Q: What surface does this minibinder cover on its target, a cyclase/dehydrase from Actinomycetes?

The target sequence is: MTFEISLRIHRPPAEVFAYVADFRNMPRWYQAVERVTATTTTATGKGAQFSMVRSLPGGSARNDVEVTAYTPGEEVAFSSTSGPTPFRYHYLIEPIPGGTRLTLNGQISGAGLPGPFANFDKFAEHLFKQGMNKNLNTLKRILHRDAEET

The 93-residue starting binder is: MSVLEVLERFERDPELKSAAIFLKWEYRLLRKRGYTDREAVDDLREDAESLREAAKEFPPVDGPLGPGGFVRNMEKILEKLEEVVREEERRRR

Predicted complex (target, then binder):
């Protein structure tokens, strides 16, 4: 099962893409992500791999992550290849009047979580969607602030 | 008792443990973002309200491992957290 979040960012698509597609930026806007470290020599493009450390209920967890789609200026996607709460995220970047529409399609399992989340994926997905909404609003604020400073 | 101490106490209660673990996790993230205890507890309550609506899409399952029971346990813990925050607010005056 999947969820979708879409938001408008008053920045050029190329700038939104460049920030989102550099996963080392994640700890700045994705609060549950503690660290991201490239594990392949090439840290961009399809097939690039990362180690991601996340704060989860019950403690820190590690995921190996691979970029599964990459079209400069338009899209980037990645999937976990190890660790709890297997996930897939697809970011679509589209030009609109006055800026960019950023659309996230996400899929995340509750596997490895306590309580109902391991057995009720839609319930777990709802919770992760709420946190991702907060994360994406932080991302938007960062991109807007950085523009004012240039 | 602080908000974190209350959450840790409920984490030891078999019935409330799952909800307490989850609320503690979110609380710590909110504090890391700079939320005050008032702001954090209010945000957690909004999350519980949203989950209450989502729980309606599942068959009733008794106990803390079903969506409805989990949300009820969140709400119970949040009532205690509200008491803690109100006491903190009184002490500042």
């Amino acid at each position: 099962m999947t969820f979708e979040i879409s938001l408008r960012i008053h920045r050029p698509p190329a700038e939104v893409f460049a920030y989102v597609a550099d996963f080392r930026n994640m700890p700045r806007w994705y609060q549950a992500v503690e660290r991201v470290t490239a594990t392949t020599t090439t840290a961009t493009g399809k097939g690039a791999q990362f180690s991601m450390v996340r704060s989860l209920p019950g403690g820190s967890a590690r995921n190996d992550v691979e970029v599964t789609a990459y079209t400069p200026g338009e899209e980037v996607a990645f999937s976990s290849t190890s660790g709890p709460t297997p996930f897939r995220y697809h970011y679509l970047i589209e030009p609109i009047p006055g800026g960019t529409r950023l659309t996230l399609n996400g899929q995340i399992s509750g596997a490895g979580l306590p309580g109902p989340f391991a057995n009720f994926d839609k319930f777990a997905e709802h919770l992760f969607k709420q946190g991702m909404n907060k994360n994406l609003n932080t991302l938007k604020r960062i991109l807007h602030r950085d523009a004012e400073e240039t | 008792m602080s908000v974190l101490e209350v959450l840790e106490r409920f984490e030891r209660d078999p019935e409330l443990k799952s909800a307490a673990i989850f609320l503690k996790w979110e609380y710590r993230l909110l504090r890391k973002r700079g939320y005050t205890d008032r702001e954090a507890v209010d945000d957690l309550r909004e999350d519980a309200e949203s989950l209450r609506e989502a729980a309606k899409e599942f068959p009733p399952v008794d106990g803390p491992l079903g969506p409805g029971g989990f949300v009820r346990n969140m709400e119970k813990i949040l009532e205690k957290l509200e008491e803690v925050v109100r006491e903190e607010e009184r002490r500042r005056r």

A: It covers a helical face with aromatic and polar side chains, a neighbouring loop rich in proline and phenylalanine, a short stretch of strand and nearby loops. Every structure and binding effect described here is computed, not measured.

Q: Round 1 makes the replacements K32R and S50D in the binder. What happens?

A: Predicted binding is essentially unchanged, so the starting design stays. R32 only grazes target Q31 and E34, where lysine has no steady contact. D50 keeps serine's hydrogen bond to target Q130 and packs against it, but loses the bond to H126.

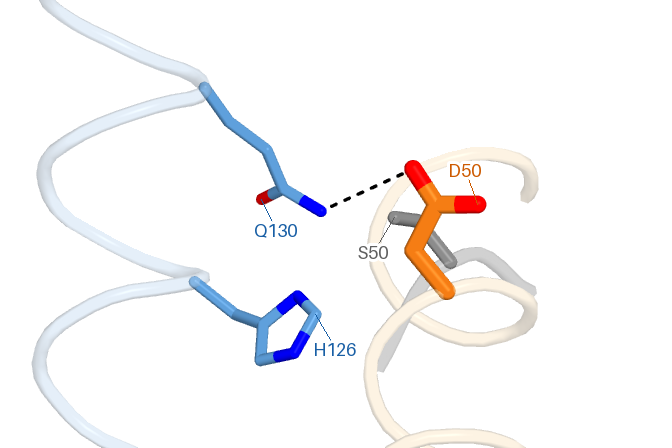
S50D beside target H126 and Q130, with the old side chain gray, the new one orange and target residues blue. Throughout, dashed lines are the polar contacts of just the one model drawn; the text counts only contacts that most of the models share.

Q: What does L29N do in round 2?

A: Predicted affinity is lower. On binder helix 2, leucine rests against target Q31 and A32, while asparagine reaches only Q31. A polar amide is probably a poorer partner for alanine's methyl group.

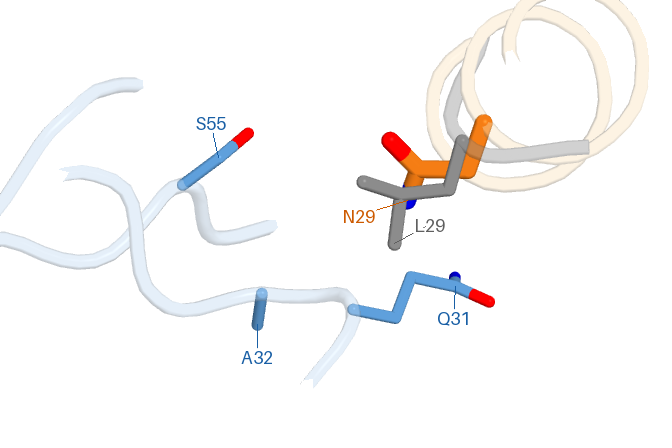
L29N with target Q31, A32 and S55.

Q: And L51K in round 3?

A: The design is predicted to bind more weakly. Leucine on binder helix 3 lies against target F123 and H126. Lysine leaves those rings to touch L127 and hydrogen-bond to Q130, while binder F22 loses target L127 and binder F58 loses target F120. The long, positive side chain may disturb the surrounding packing.

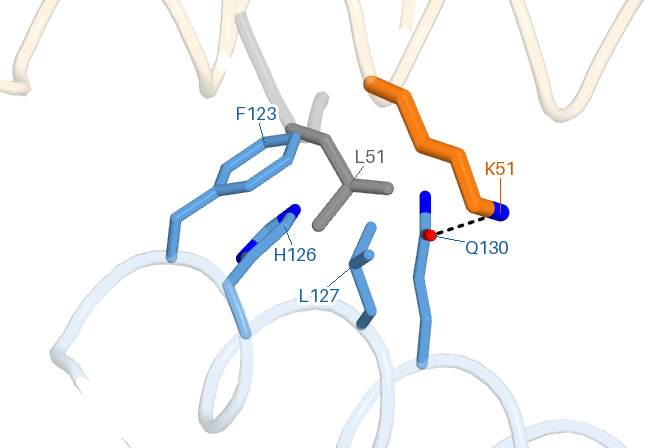
L51K with target F123, H126, L127 and Q130.

Q: Round 4 combines D43E, L51D and A54F. How does it fare?

A: Predicted binding is improved, and this becomes the best design so far. E43 keeps the salt bridge to target K134 and adds packing. D51 stays against target F123 and hydrogen-bonds to H126 and Q130, as binder S50 gives up those bonds. F54 covers target F123 and H126, like alanine, and also reaches K122. Elsewhere, binder L30 meets target K134, and binder K32 bonds to the backbone of target Q31. No single replacement can take the credit.

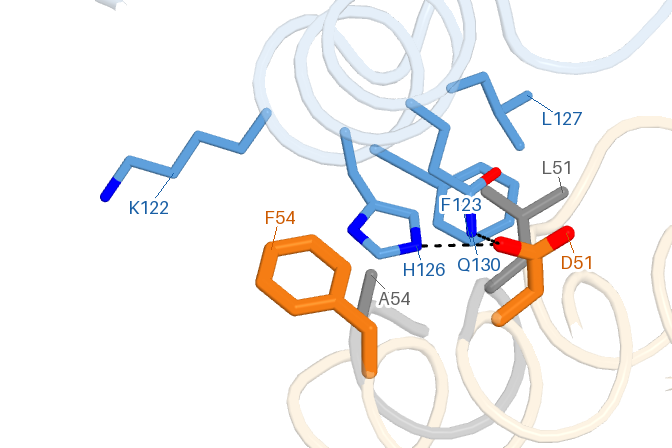
L51D and A54F with target K122, F123, H126 and Q130.

Q: From that design, what do K32R and F54A do in round 5?

A: Predicted affinity is about the same, and neither is kept. R32 retains the backbone bond to target Q31, trading packing there for a salt bridge to E34. A54 still touches target F123 and H126 but not K122. The large ring may be dispensable, or the replacements may offset each other.

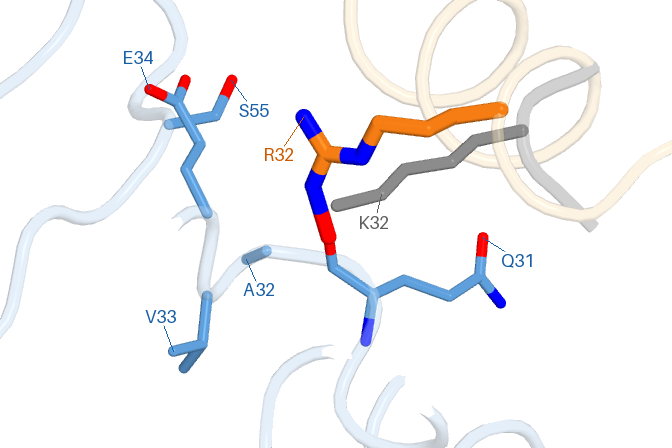
K32R with target Q31, A32 and E34.

Q: Round 6 brings R33Y and P64Y. What is the result?

A: The design is predicted to bind far worse. R33 on binder helix 2 spans target Q31 and K134 and hydrogen-bonds to N135. Tyrosine instead bonds to the target backbone at P27, Y30 and Q31, leaving K134 and N135. Binder position 64 has no steady contact either way. Losing the link to the target helix may be costly, though removing a loop proline could matter too.

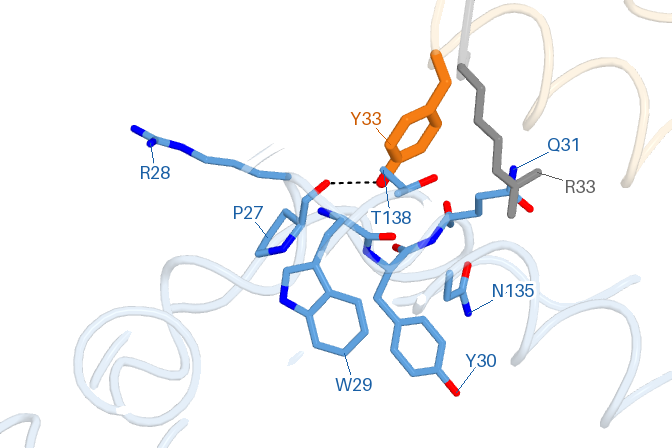
R33Y with target P27, Y30, Q31 and N135.

Q: What about F54N in round 7?

A: Predicted binding is greatly reduced. Asparagine keeps target H126 but loses K122 and F123, and binder loop residues V61 and L65 lose their contacts too. Since alanine reaches F123 and is tolerated in round 5, nonpolar character seems to matter more here than size.

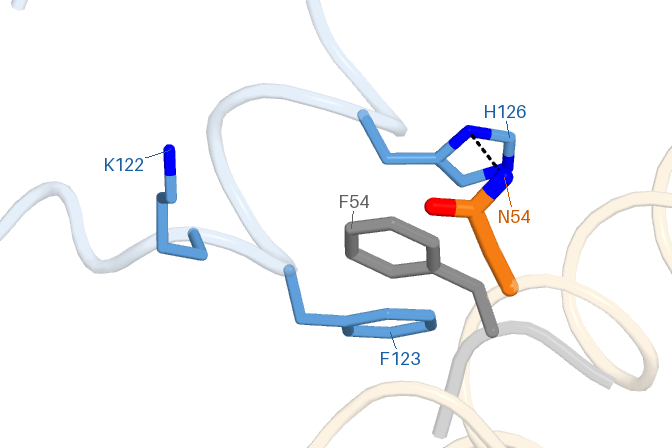
F54N with target K122, F123 and H126.

Q: Round 8 is E43D. What follows?

A: Predicted binding is effectively unchanged, and E43 stays. The shorter aspartate loses packing against target K134 but preserves the salt bridge. Either acid appears to serve, which suggests that round 4's gain comes mainly from its other replacements.

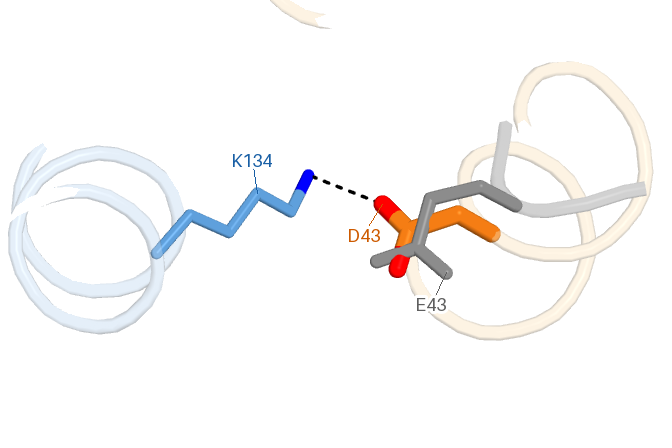
E43D with target K134.

Q: How do I21A and D47N fare in round 9?

A: Predicted affinity is much lower. Isoleucine sits against target P57, which alanine hardly reaches. Neutral N47 still touches target Q130 but loses the backbone hydrogen bond to it and the salt bridge to K134. Nonpolar packing and a charge pair go together, so their costs cannot be separated.

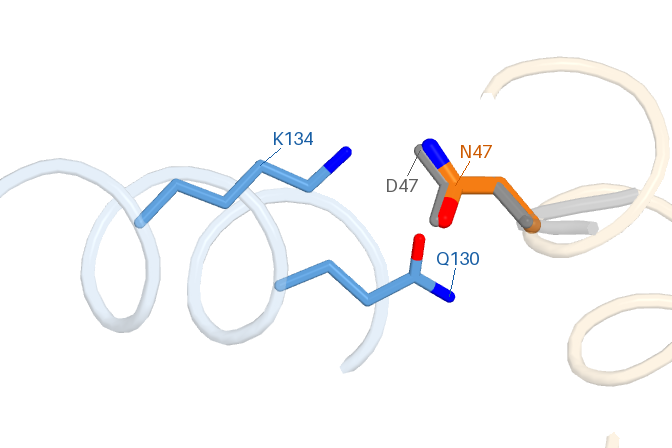
D47N with target Q130 and K134.

Q: And R33I in round 10?

A: This variant is predicted to bind worse. Isoleucine touches target T138, giving up arginine's contacts with Q31, K134 and N135. A short, branched hydrocarbon probably lacks the reach and hydrogen bonding that suit this polar site.

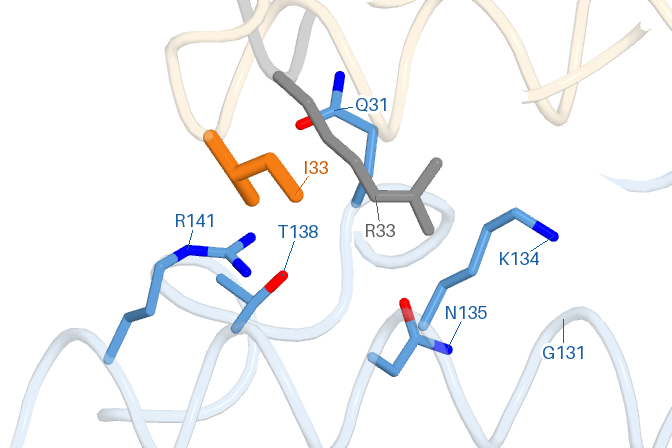
R33I with target Q31, K134, N135 and T138.

Q: Round 11 pairs K32S with P67M. What happens?

A: The pair is predicted to make the design bind far more weakly. Serine loses lysine's packing and backbone bond at target Q31. On binder helix 4, proline lies against target F120 and F123, whereas methionine meets only F123. Binder F58, V61 and L65 also shed contacts, perhaps because rigid proline helps shape the preceding loop.

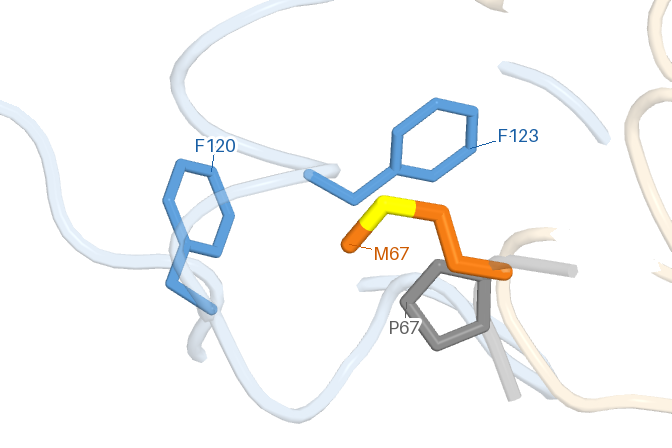
P67M with target F120 and F123.

Q: What does G68H do in round 12?

A: Predicted affinity is higher, so H68 joins the best design so far. The contacts do not explain this: neither residue steadily touches the target, and binder V61 and F70 lose target F120 and F123, respectively. Replacing a flexible glycine might steady helix 4, but that is conjecture.

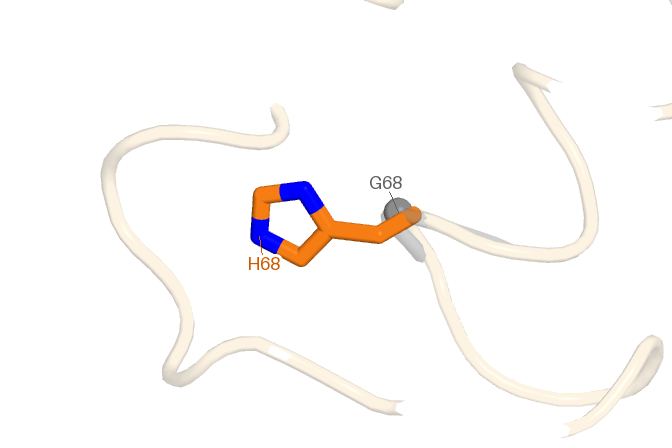
G68H, with no target residue close enough to be drawn.

Q: Round 13 makes R33N, G66Q and F70Q. How does that go?

A: Predicted binding is sharply reduced. N33 keeps target Q31 but loses K134 and N135. Q66 lacks even glycine's faint contact with target F120. Q70 gives up phenylalanine's packing on target G115 and P116 and merely brushes F123. Losses on both the target helix and its loop plausibly contribute.

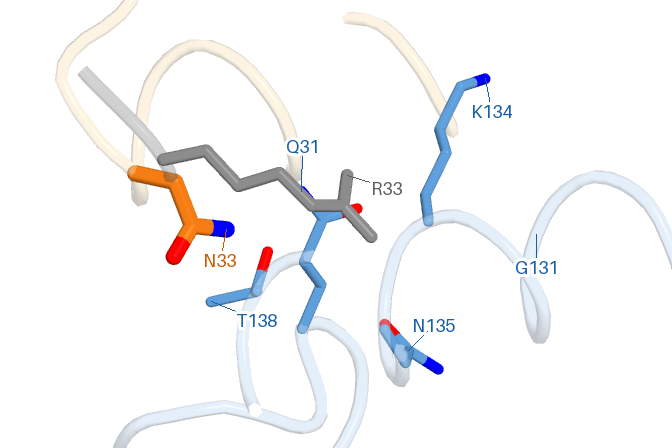
R33N with target Q31, K134 and N135.

Q: And P67V in round 14?

A: The design is predicted to bind more weakly. Valine touches target F120 and F123 just as proline does, so those partners do not explain it. Binder I21 loses target P114, and binder F70 trades target G115 for F123. As with methionine, the missing backbone constraint may shift the fit.

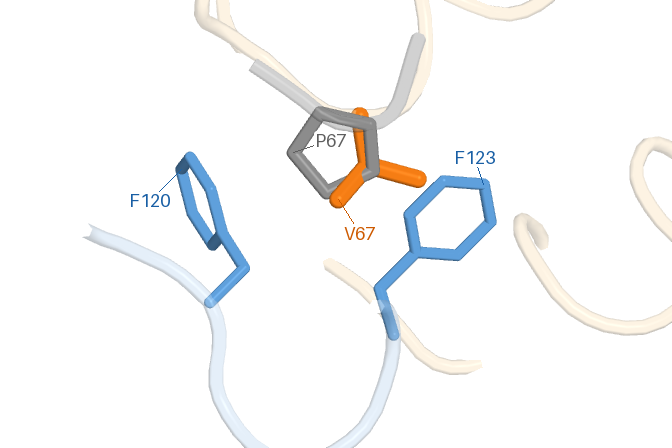
P67V with target F120 and F123.

Q: What comes of S18K, F54A and P67T in round 15?

A: Predicted affinity is lower. Where serine only skims the target loop, K18 bonds to the backbone of target P116 and packs against P116 and F117. However, A54 loses target F123 and T67 loses target F120, while binder K32 and R33 lose hydrogen bonds. This fits a preference for proline at 67 without isolating it.

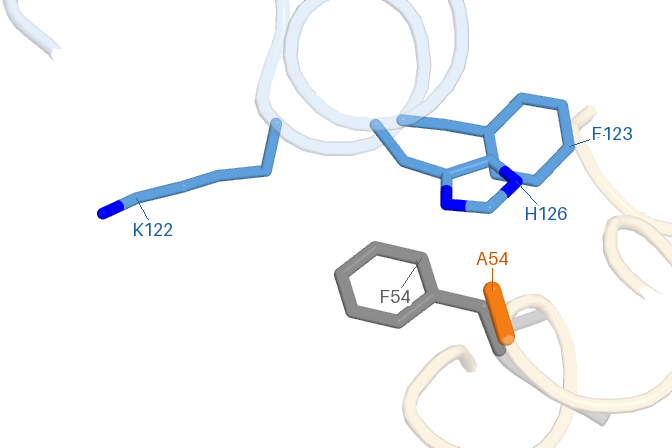
F54A with target K122, F123 and H126.

Q: Round 16 tries I21L and D47Q. What is the effect?

A: Predicted binding is reduced. Leucine keeps target P114 but loses P57. Q47 replaces the salt bridge to target K134 with a hydrogen bond and leaves Q130. Side-chain shape at 21, charge at 47, or both may be responsible.

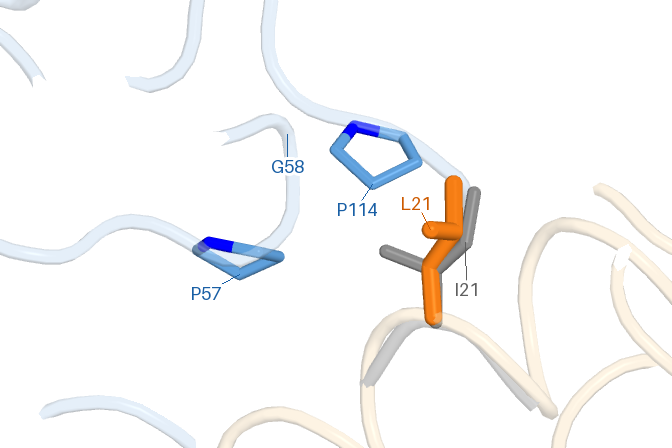
I21L with target P57, G58 and P114.

Q: What about L65D and G66A in round 17?

A: The design is predicted to bind more tightly and becomes the best design so far. In the binder loop, D65 touches target G115 as leucine does, while A66 settles against target F120, which glycine scarcely reaches. Binder W25 also gains a hydrogen bond to target S55. A methyl group against an aromatic ring is a plausible benefit, though D65 may contribute.

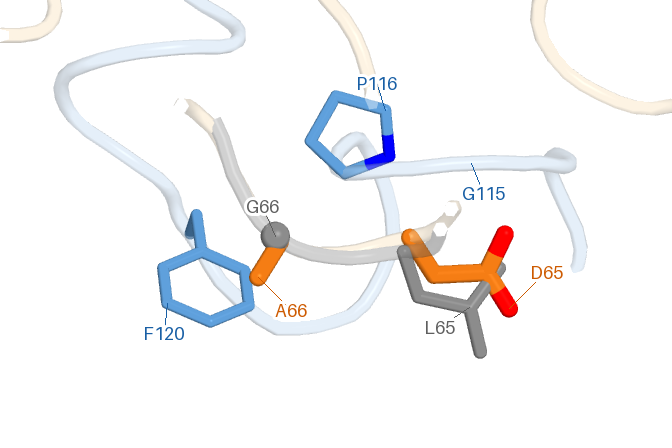
L65D and G66A with target G115, P116 and F120.

Q: Round 18 combines L29N and K32R. How does it fare?

A: It is predicted to bind worse. N29 again loses target A32, R32 loses lysine's bond to the backbone of target Q31, and binder R33 loses its bond to target N135. L29N is the likelier cause, since it lowers predicted affinity alone in round 2.

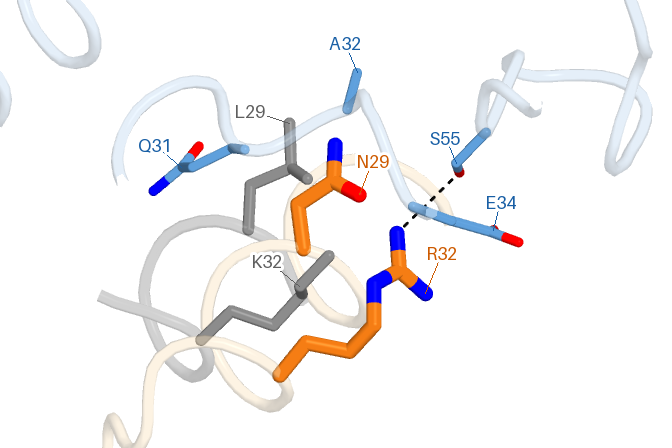
K32R and L29N with target Q31, A32, E34 and S55.

Q: Which design comes out best overall?

A: The one from round 17, carrying D43E, L51D, A54F, L65D, G66A and G68H. It is predicted to bind far better than the start, and its interface is modelled with confidence.

Its sequence is: MSVLEVLERFERDPELKSAAIFLKWEYRLLRKRGYTDREAVDELREDAESDREFAKEFPPVDGPDAPHGFVRNMEKILEKLEEVVREEERRRR

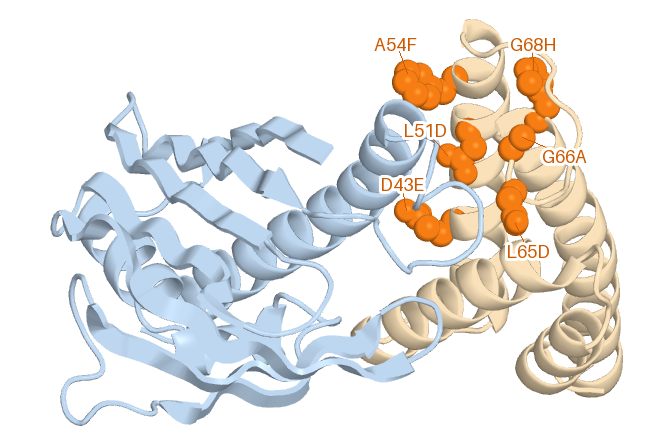
The final complex, with the target pale blue, the binder pale orange and side chains that differ from the start as orange spheres.

Q: What does this target want from a binder?

A: On binder helix 2, the predictions favor nonpolar I21 against target P57 and P114, L29 against target Q31 and A32, and a long hydrogen-bond donor, R33, reaching target N135. Binder F22 covers target F117 and L127, and binder W25 covers target S55 to P57, though no replacement tests either.

On helix 3, they favor acids at 43 and 47 facing target K134, with either length acceptable at 43. They also favor a nonpolar residue at 54 against target F123, together with D51 bonding to target H126 and Q130.

Around the start of helix 4, they favor compact A66, which arrives with D65, and rigid P67 against the target's phenylalanines. Histidine is preferred to glycine at 68 despite making no steady contact.

The clearest things to avoid are asparagine at 29 or 54, lysine at 51, isoleucine at 33 and valine at 67, each of which reduces predicted binding alone. Changing I21, neutralizing D47 and making F70 polar are also disfavored, though that evidence comes only from combined replacements.